# Side-chain substitutions in a nanobody designed against cytidylate kinase

Target, cytidylate kinase from Staphylothermus marinus: MVVIVISGPPGGGKTTQARRVAEYFSLRYYSAGMIFREIARSRGLSLEELSIIAANDPSIDIEIDKRTYEEALKGNVVLDGHLTAWIVSNIADIKIYVTAPLHIRIKRIAERDNIDLNKAMHETIIREYVQKKRFMEYYGIDIDDLSIFDLVINTEKLSVEKTFNIIREFIEKFLKE

Starting nanobody binder (each chain numbered sequentially): EVQLVESGGGLVQPGGSLRLSCAASGFISSFRDMAWYRQAPGKGRELVAGILLGLITYYADSVKGRFTISRDNAKNTLYLQMNSLRPEDTAVYYCAAIKSPYRRRRLEYDYWGQGTLVTVSS

The two are predicted to dock like this:
Amino acid sequence: MVVIVISGPPGGGKTTQARRVAEYFSLRYYSAGMIFREIARSRGLSLEELSIIAANDPSIDIEIDKRTYEEALKGNVVLDGHLTAWIVSNIADIKIYVTAPLHIRIKRIAERDNIDLNKAMHETIIREYVQKKRFMEYYGIDIDDLSIFDLVINTEKLSVEKTFNIIREFIEKFLKE
Amino acid sequence: EVQLVESGGGLVQPGGSLRLSCAASGFISSFRDMAWYRQAPGKGRELVAGILLGLITYYADSVKGRFTISRDNAKNTLYLQMNSLRPEDTAVYYCAAIKSPYRRRRLEYDYWGQGTLVTVSS
Repeated sequence: MVVIVISGPPGGGKTTQARRVAEYFSLRYYSAGMIFREIARSRGLSLEELSIIAANDPSIDIEIDKRTYEEALKGNVVLDGHLTAWIVSNIADIKIYVTAPLHIRIKRIAERDNIDLNKAMHETIIREYVQKKRFMEYYGIDIDDLSIFDLVINTEKLSVEKTFNIIREFIEKFLKE
Repeated sequence: EVQLVESGGGLVQPGGSLRLSCAASGFISSFRDMAWYRQAPGKGRELVAGILLGLITYYADSVKGRFTISRDNAKNTLYLQMNSLRPEDTAVYYCAAIKSPYRRRRLEYDYWGQGTLVTVSS
């Protein structure tokens, strides 16, 4: 009955690591995107329709967080989400934060999404500022306070494989306790 | 020192209702998470319902649709409204709270009340 959460900002590498961890440890994998799709299905809405509603209704974000917590209660899961660790902090066994410096994350996002670097920079800075404000407003949480995490890893100078090996070894040692 | 005191338990017939209260001796809004647990004779404690971050409510499958958890910051009280009660709901009900989520073992609560007995019987 293990619950592992891998959080971190866009472009830090968290999703790649979360999927590999889930595969390696034979655990279920859930992400905010998967939960968003499940909500759309349960309401009989397209993803576009739900996206329009969510832009103007904070209750959708709260429902995603509720569903995330319910998935964590089932156990044997890796949860992937930027802010998920704060939502599930009282039931997660292992909380890992995967990040990189902002300029590195912006470069990765621009390459991933095939967009202009200046556009990626502008959108990323605004998105992260808005997210920080919303999380403080909804939950009273300062997302810059990383004290809840058991491991914080900066992926700037690490390959995907080296990052995974570090995370895997940490999880193995943590579970041996 | 923070104290949690439950009340509202008693004897009720199947199908009946009860409202449990948990009074806090500090500011209830300072708790990150609060929950109700119950323990039937000869069994371990089990989660009934909780409020995370003051907003996100969750319920055990066995009580969904019948029980409602709520928190009233002005009255410094956590509530559990229990409707459509069944004999299997008979237990001692405990209020629990977490003040800080910093690096804790799973289901490790900082504060627990002494419990209030709920008996559902004909």

All structures and outcomes came from comparing computed predictions, and none was measured.

1. The first mutant changed binder aspartate 33 to leucine in CDR1 and leucine 53 to phenylalanine in CDR2. Asp33 had hydrogen-bonded to target Asn90, and Leu53 had rested against target Tyr139 and Ile141. Predicted association was strongly disfavored relative to the starting design, which remained the template for further changes. No reliable binding geometry emerged to explain why.

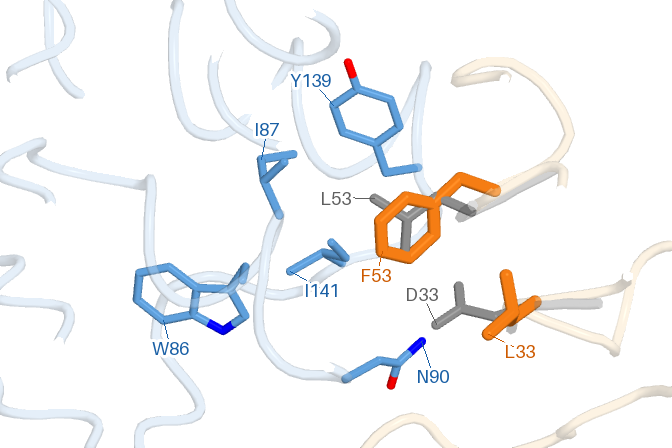
Aspartate 33 to leucine and leucine 53 to phenylalanine, with old side chains gray, new ones orange, and target residues, including Asn90, Tyr139 and Ile141, blue. The close-ups each come from a single predicted structure, whose polar contacts are dashed; the text follows the consensus of the predictions, so the two can differ.

2. In CDR3, the substitutions were tyrosine 102 to phenylalanine and arginine 103 to glycine. Tyr102 had touched target Ser147, while Arg103 had lain against target Ile148 and Phe149 and formed a salt bridge with Asp150. Predicted affinity was about level with the template, which was kept. The binder shifted, with Phe102 meeting target Trp86, Ile141 and Ile148 and the Gly103 backbone hydrogen-bonding to target Ser89. The new packing may have offset the lost salt bridge.

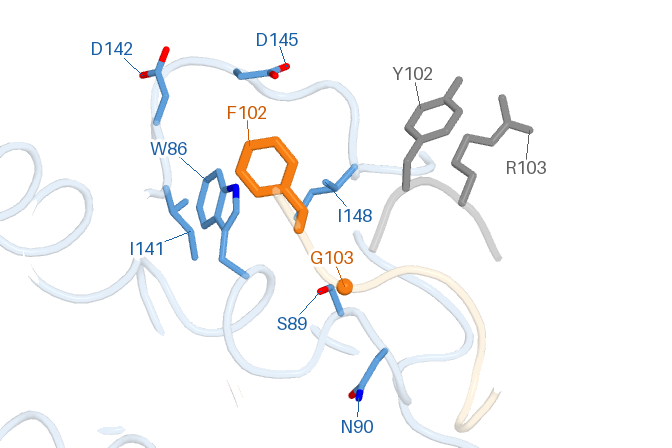
Tyrosine 102 to phenylalanine and arginine 103 to glycine near target Trp86, Ser89, Ile141 and Ile148, with the old binder overlaid on the new pose.

3. Leucine 53 to phenylalanine was combined with tyrosine 102 to phenylalanine. The leucine had contacted target Tyr139 and Ile141, and the tyrosine target Ser147. The modelled interface was plausibly a little more stable, and this mutant became the template. Phe53 additionally reached target Ile87, while Phe102 only grazed target Ile148. Fuller hydrophobic coverage may have helped, although neither substitution was tested alone.

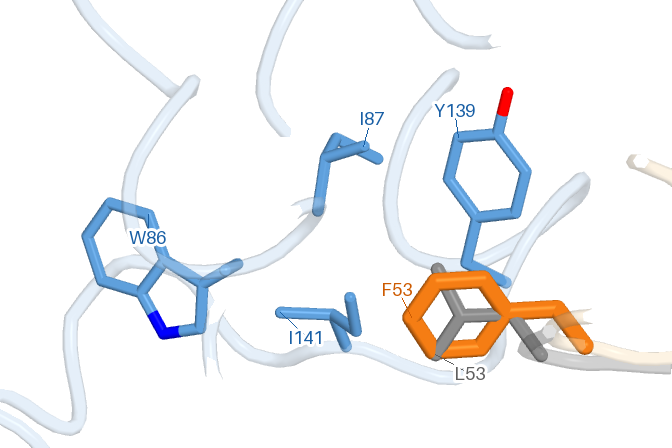
Leucine 53 to phenylalanine, with target Trp86, Ile87, Tyr139 and Ile141.

4. This mutant changed arginine 103 to methionine and tyrosine 109 to serine, both in CDR3. Arg103 had engaged the target loop from Ser147 to Asp150 through packing, hydrogen bonds and a salt bridge, and Tyr109 had brushed target Asn90. Computed association was disfavored relative to the template. Without a dependable model of the complex, the cause stayed unclear.

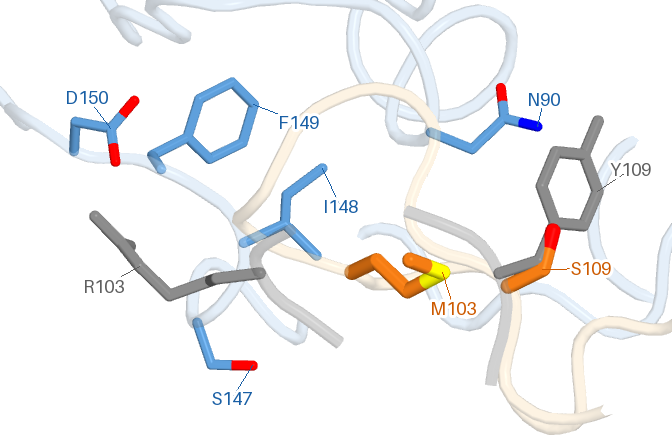
Arginine 103 to methionine and tyrosine 109 to serine, with target Asn90 and Ser147 through Asp150.

5. Phenylalanine 53 to tyrosine and arginine 103 to tyrosine altered, respectively, the ring against target Ile87, Tyr139 and Ile141 and the partner of target Asp150. The binder showed a slight loss in predicted affinity. Tyr53 no longer reached target Ile87, and Tyr103 kept only target Ser147. Either the added hydroxyl at a hydrophobic patch or the reduced loop contact could have been responsible.

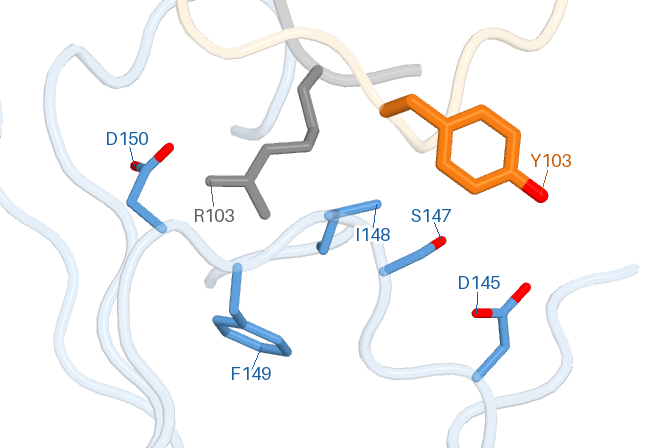
Arginine 103 to tyrosine, with target Asp145 and Ser147 through Asp150.

6. Leucine 55 to isoleucine, in CDR2, accompanied arginine 103 to glycine. Leu55 had touched target Tyr139, and Arg103 the target loop from Ser147 to Asp150. The modelled interface was plausibly as stable as before, and the template was kept. Ile55 added target Ile62 and Tyr138, whereas Gly103 made only glancing contacts. The effects may have cancelled, or both may have been small.

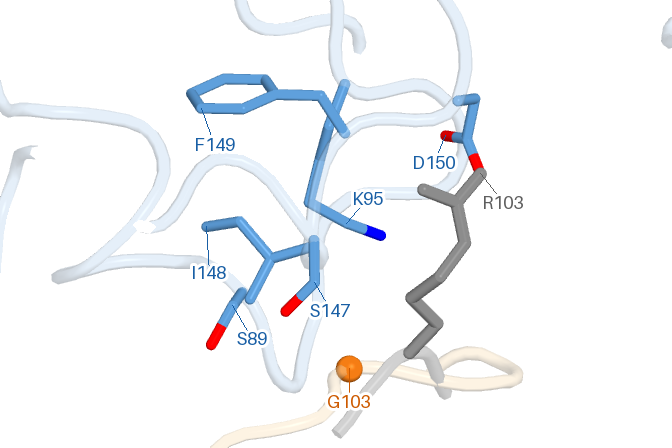
Arginine 103 to glycine, with target Ser89, Lys95, Ile148 and Asp150.

7. The substitutions were threonine 57 to aspartate in CDR2 and serine 100 to aspartate in CDR3. The Thr57 backbone had hydrogen-bonded to target Lys66, while Ser100 had no steady partner. Predicted association was favored, and this mutant became the template. Asp57 formed a salt bridge with Lys66 on a target helix, although binder Arg103 lost its bridge to target Asp150. The new charge pair was the likelier cause, but Asp100, still without steady contact, could not be excluded.

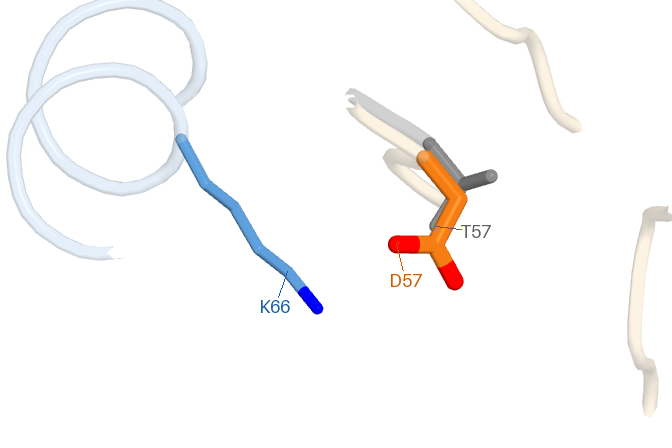
Threonine 57 to aspartate, with target Lys66.

8. This mutant combined phenylalanine 53 to methionine, phenylalanine 102 to isoleucine and, also in CDR3, leucine 107 to tyrosine. Phe53 had touched target Tyr139 and Ile141, Phe102 had settled among target Trp86, Ser89, Ile141 and Ile148, and Leu107 had met target Asn90 and Ile91. The binder lost predicted affinity relative to the template. Met53 and Tyr107 preserved their predecessors' contacts, but Ile102 retained only target Ile141, suggesting that the missing ring mattered.

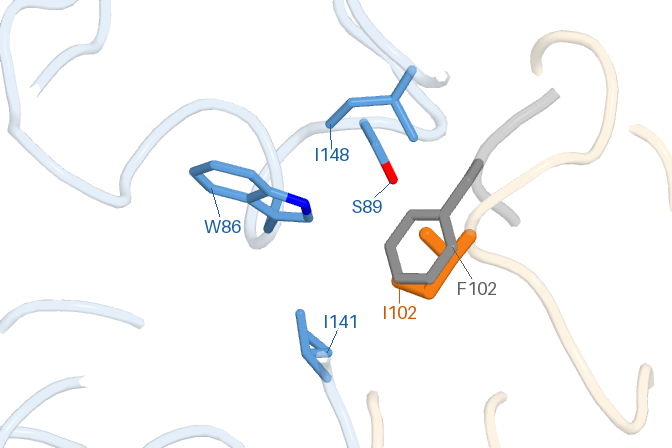
Phenylalanine 102 to isoleucine, with target Trp86, Ser89, Ile141 and Ile148.

9. Leucine 52 to valine, in CDR2, was paired with phenylalanine 102 to alanine. Leu52 had leaned on target Tyr69, and Phe102 on the target patch around Trp86. The modelled interface was plausibly less stable. Val52 still met target Tyr69, but Ala102 reached only target Ile148. A smaller side chain again seemed unable to span this patch, though the valine may also have contributed.

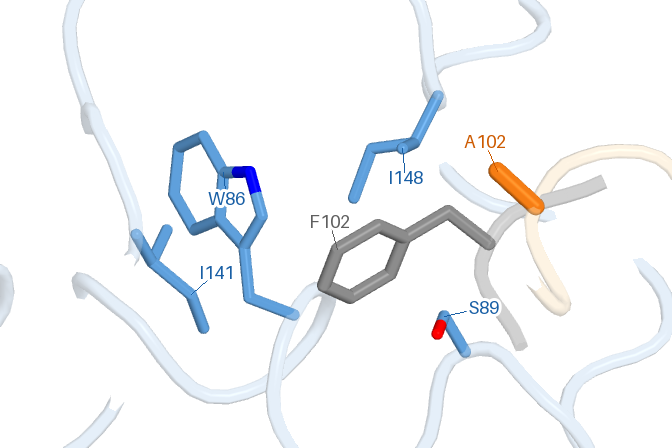
Phenylalanine 102 to alanine, with target Trp86, Ser89, Ile141 and Ile148.

10. The substitutions were isoleucine 56 to tryptophan in CDR2 and arginine 105 to histidine in CDR3. Ile56 had nestled against target Asp65, Lys66 and Tyr139, while Arg105 had skimmed target Asn90. Predicted association was strongly disfavored, and the binder could not be placed with confidence. Tryptophan may have been too bulky for the site, but no contacts were available to confirm this.

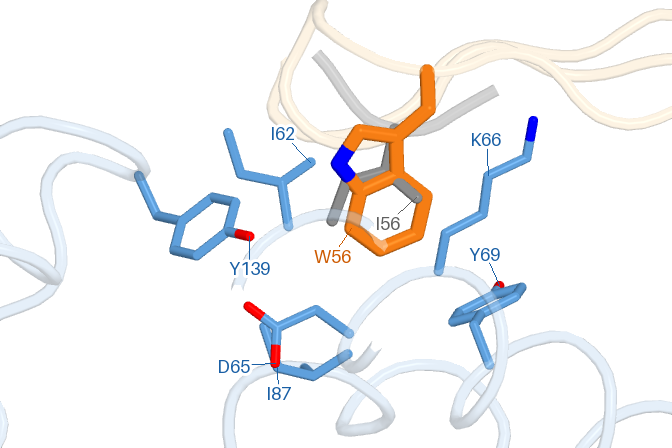
Isoleucine 56 to tryptophan, with target Asp65, Lys66, Tyr69 and Tyr139.

11. Arginine 32 to asparagine, in CDR1, accompanied aspartate 57 to arginine. Arg32 had lightly touched target Tyr139, Gly140 and Ile141, and Asp57 had paired with target Lys66. Predicted affinity fell below that of the template. Asn32 found no steady partner, and Arg57 only grazed the lysine. Replacing an attractive charge with a like charge probably contributed.

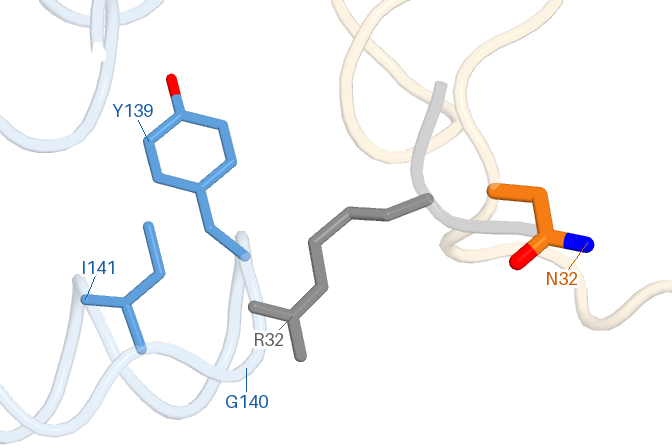
Arginine 32 to asparagine, with target Tyr139, Gly140 and Ile141.

12. This mutant changed aspartate 33 to leucine, methionine 34 to isoleucine and leucine 55 to isoleucine. Asp33 had hydrogen-bonded to target Asn90, its CDR1 neighbor Met34 had no steady contact, and Leu55 had touched target Tyr138 and Tyr139. The modelled interface was plausibly more stable, and this mutant became the template. Ile55 added target Ile62, Leu33 brushed target Tyr69 and Asn90, and Ile34 had no steady partner. Ile55 had made the same contacts in mutant 6 without a net gain, so they did not fully explain the result.

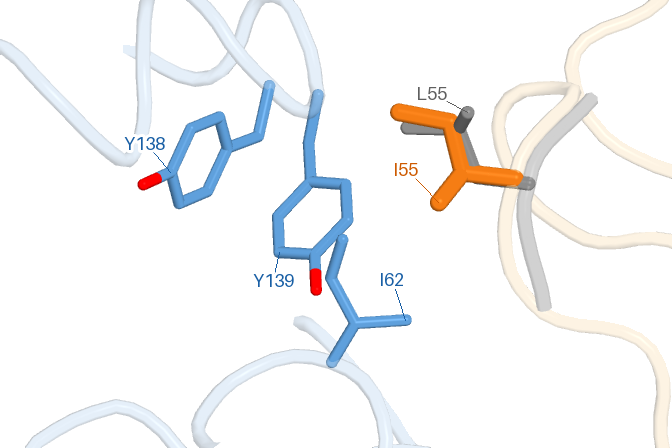
Leucine 55 to isoleucine, with target Ile62, Tyr138 and Tyr139.

13. The substitutions were phenylalanine 53 to aspartate, arginine 105 to histidine and arginine 106 to leucine. Phe53 had covered target Tyr139 and Ile141, and Arg105 had grazed target Asn90. Arg106, in CDR3, had lain against target Ile91, hydrogen-bonded to its backbone and paired with target Asp93. Computed association was strongly disfavored, with no trustworthy geometry. A charge at a hydrophobic patch and the removal of a salt bridge were both possible causes.

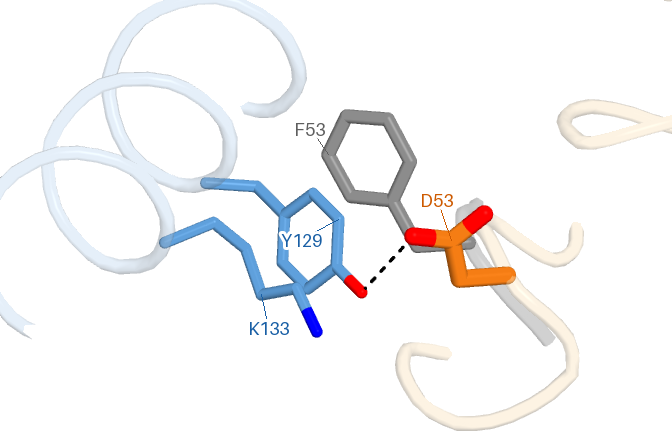
Phenylalanine 53 to aspartate near target Tyr129 and Lys133, with the old binder overlaid on the new pose.

14. Leucine 33 to arginine was combined with arginine 106 to serine and tyrosine 109 to threonine. Leu33 and Tyr109 had both brushed target Asn90, while Arg106 had held target Ile91 and Asp93. The binder showed a large loss in predicted affinity. Arg33 rested against target Asn90, but Ser106 and Thr109 made no steady contact, and binder Lys64 and Arg104 approached target Arg67 and Lys95, respectively. Losing the Arg106 contacts and bringing like charges together probably both hurt.

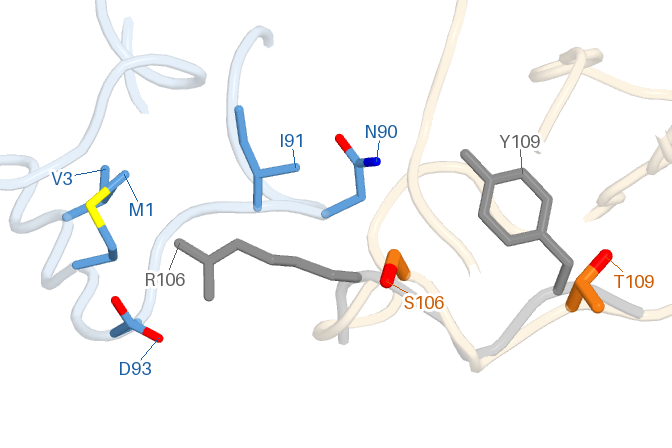
Arginine 106 to serine and tyrosine 109 to threonine, with target Asn90, Ile91 and Asp93.

15. This mutant changed aspartate 57 to tryptophan and, in CDR3, proline 101 to histidine and arginine 103 to glutamate. In this template Asp57 had only skimmed target Lys66 and Glu70, and Pro101 target Ser89 and Asn90, while Arg103 had again engaged target Ile148 and Asp150. The modelled interface was plausibly far less stable. His101 hydrogen-bonded to target Asn90, but Trp57 scarcely met target Lys66 and Glu103 had no steady partner. Since glycine had been tolerated at 103, repulsion from target Asp150 or the other substitutions seemed likelier causes than the arginine's absence.

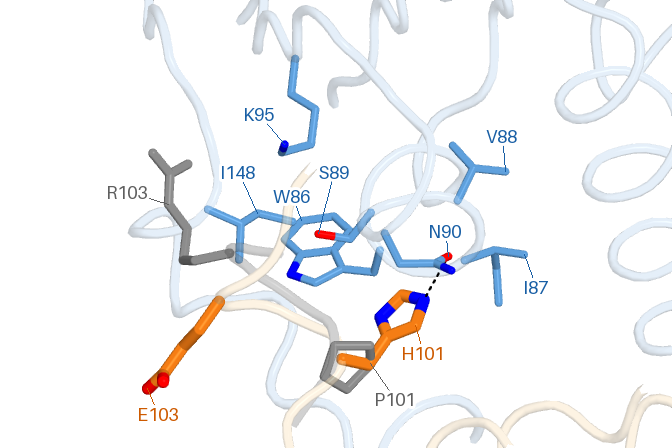
Proline 101 to histidine and arginine 103 to glutamate, with target Ser89, Asn90, Lys95 and Ile148.

16. Tyrosine 58 to leucine, in CDR2, accompanied arginine 106 to threonine. Tyr58 had lain against target Tyr69 and Glu70, hydrogen-bonding to the former, and Arg106 had held target Ile91 and Asp93. Predicted association was strongly disfavored relative to the template. Leu58 kept only its packing against target Tyr69, and Thr106 made no steady contact. Like mutants 13 and 14, this suggested a need for the arginine's reach and charge, although it was never replaced alone.

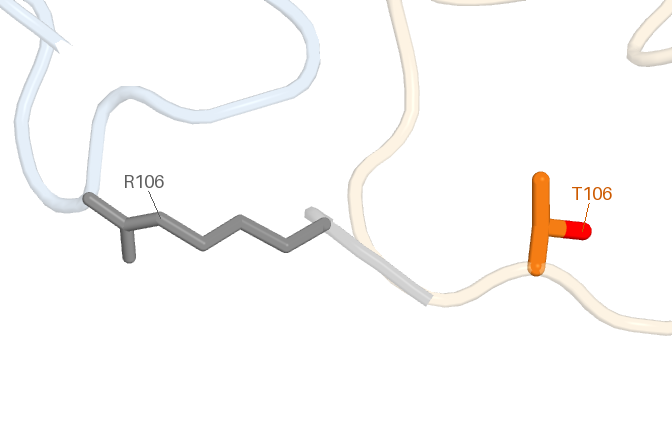
Arginine 106 to threonine, with the old binder overlaid on the new pose.

The best design was mutant 12, which carried Leu33, Ile34, Phe53, Ile55, Asp57, Asp100 and Phe102. Its predicted binding was far better than that of the starting design, and its interface was modelled with moderate confidence.

Final binder: EVQLVESGGGLVQPGGSLRLSCAASGFISSFRLIAWYRQAPGKGRELVAGILFGIIDYYADSVKGRFTISRDNAKNTLYLQMNSLRPEDTAVYYCAAIKDPFRRRRLEYDYWGQGTLVTVSS

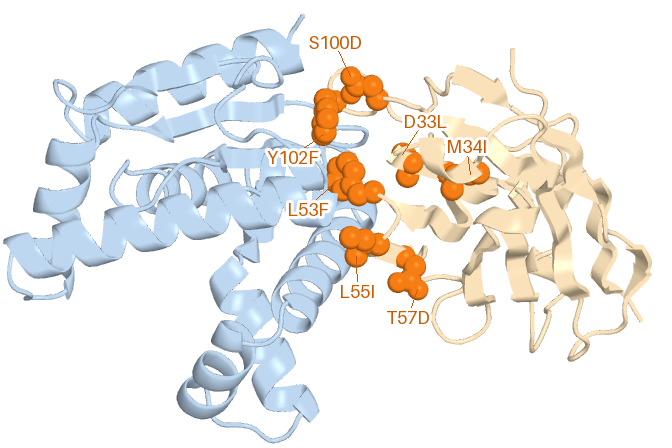
The final complex, with the target pale blue, the binder pale orange, and side chains that differ from the start as orange spheres.

The predictions favored a largely hydrophobic CDR2 against the target's helices. Binder Leu52 met target Tyr69 and Ile87, while binder Phe53, Ile55 and Ile56 clustered around target Tyr139. Binder Tyr58 supplied a ring and a hydrogen bond at target Tyr69, and an acidic residue was preferred at 57, near target Lys66. Framework Leu47 and Lys64 added contacts with target Leu73 and Glu70, respectively.

In CDR3, the predictions favored phenylalanine at 102 for target Trp86, Ile141 and Ile148, and arginine at 106 for target Ile91 and Asp93. Position 103 accepted arginine or glycine. Because substitutions always came in groups, each preference was an inference. On that basis, the changes to avoid were a charge at 53, great bulk at 56, a positive charge at 57, smaller side chains at 58 or 102, an acid at 103, and the removal of Arg106.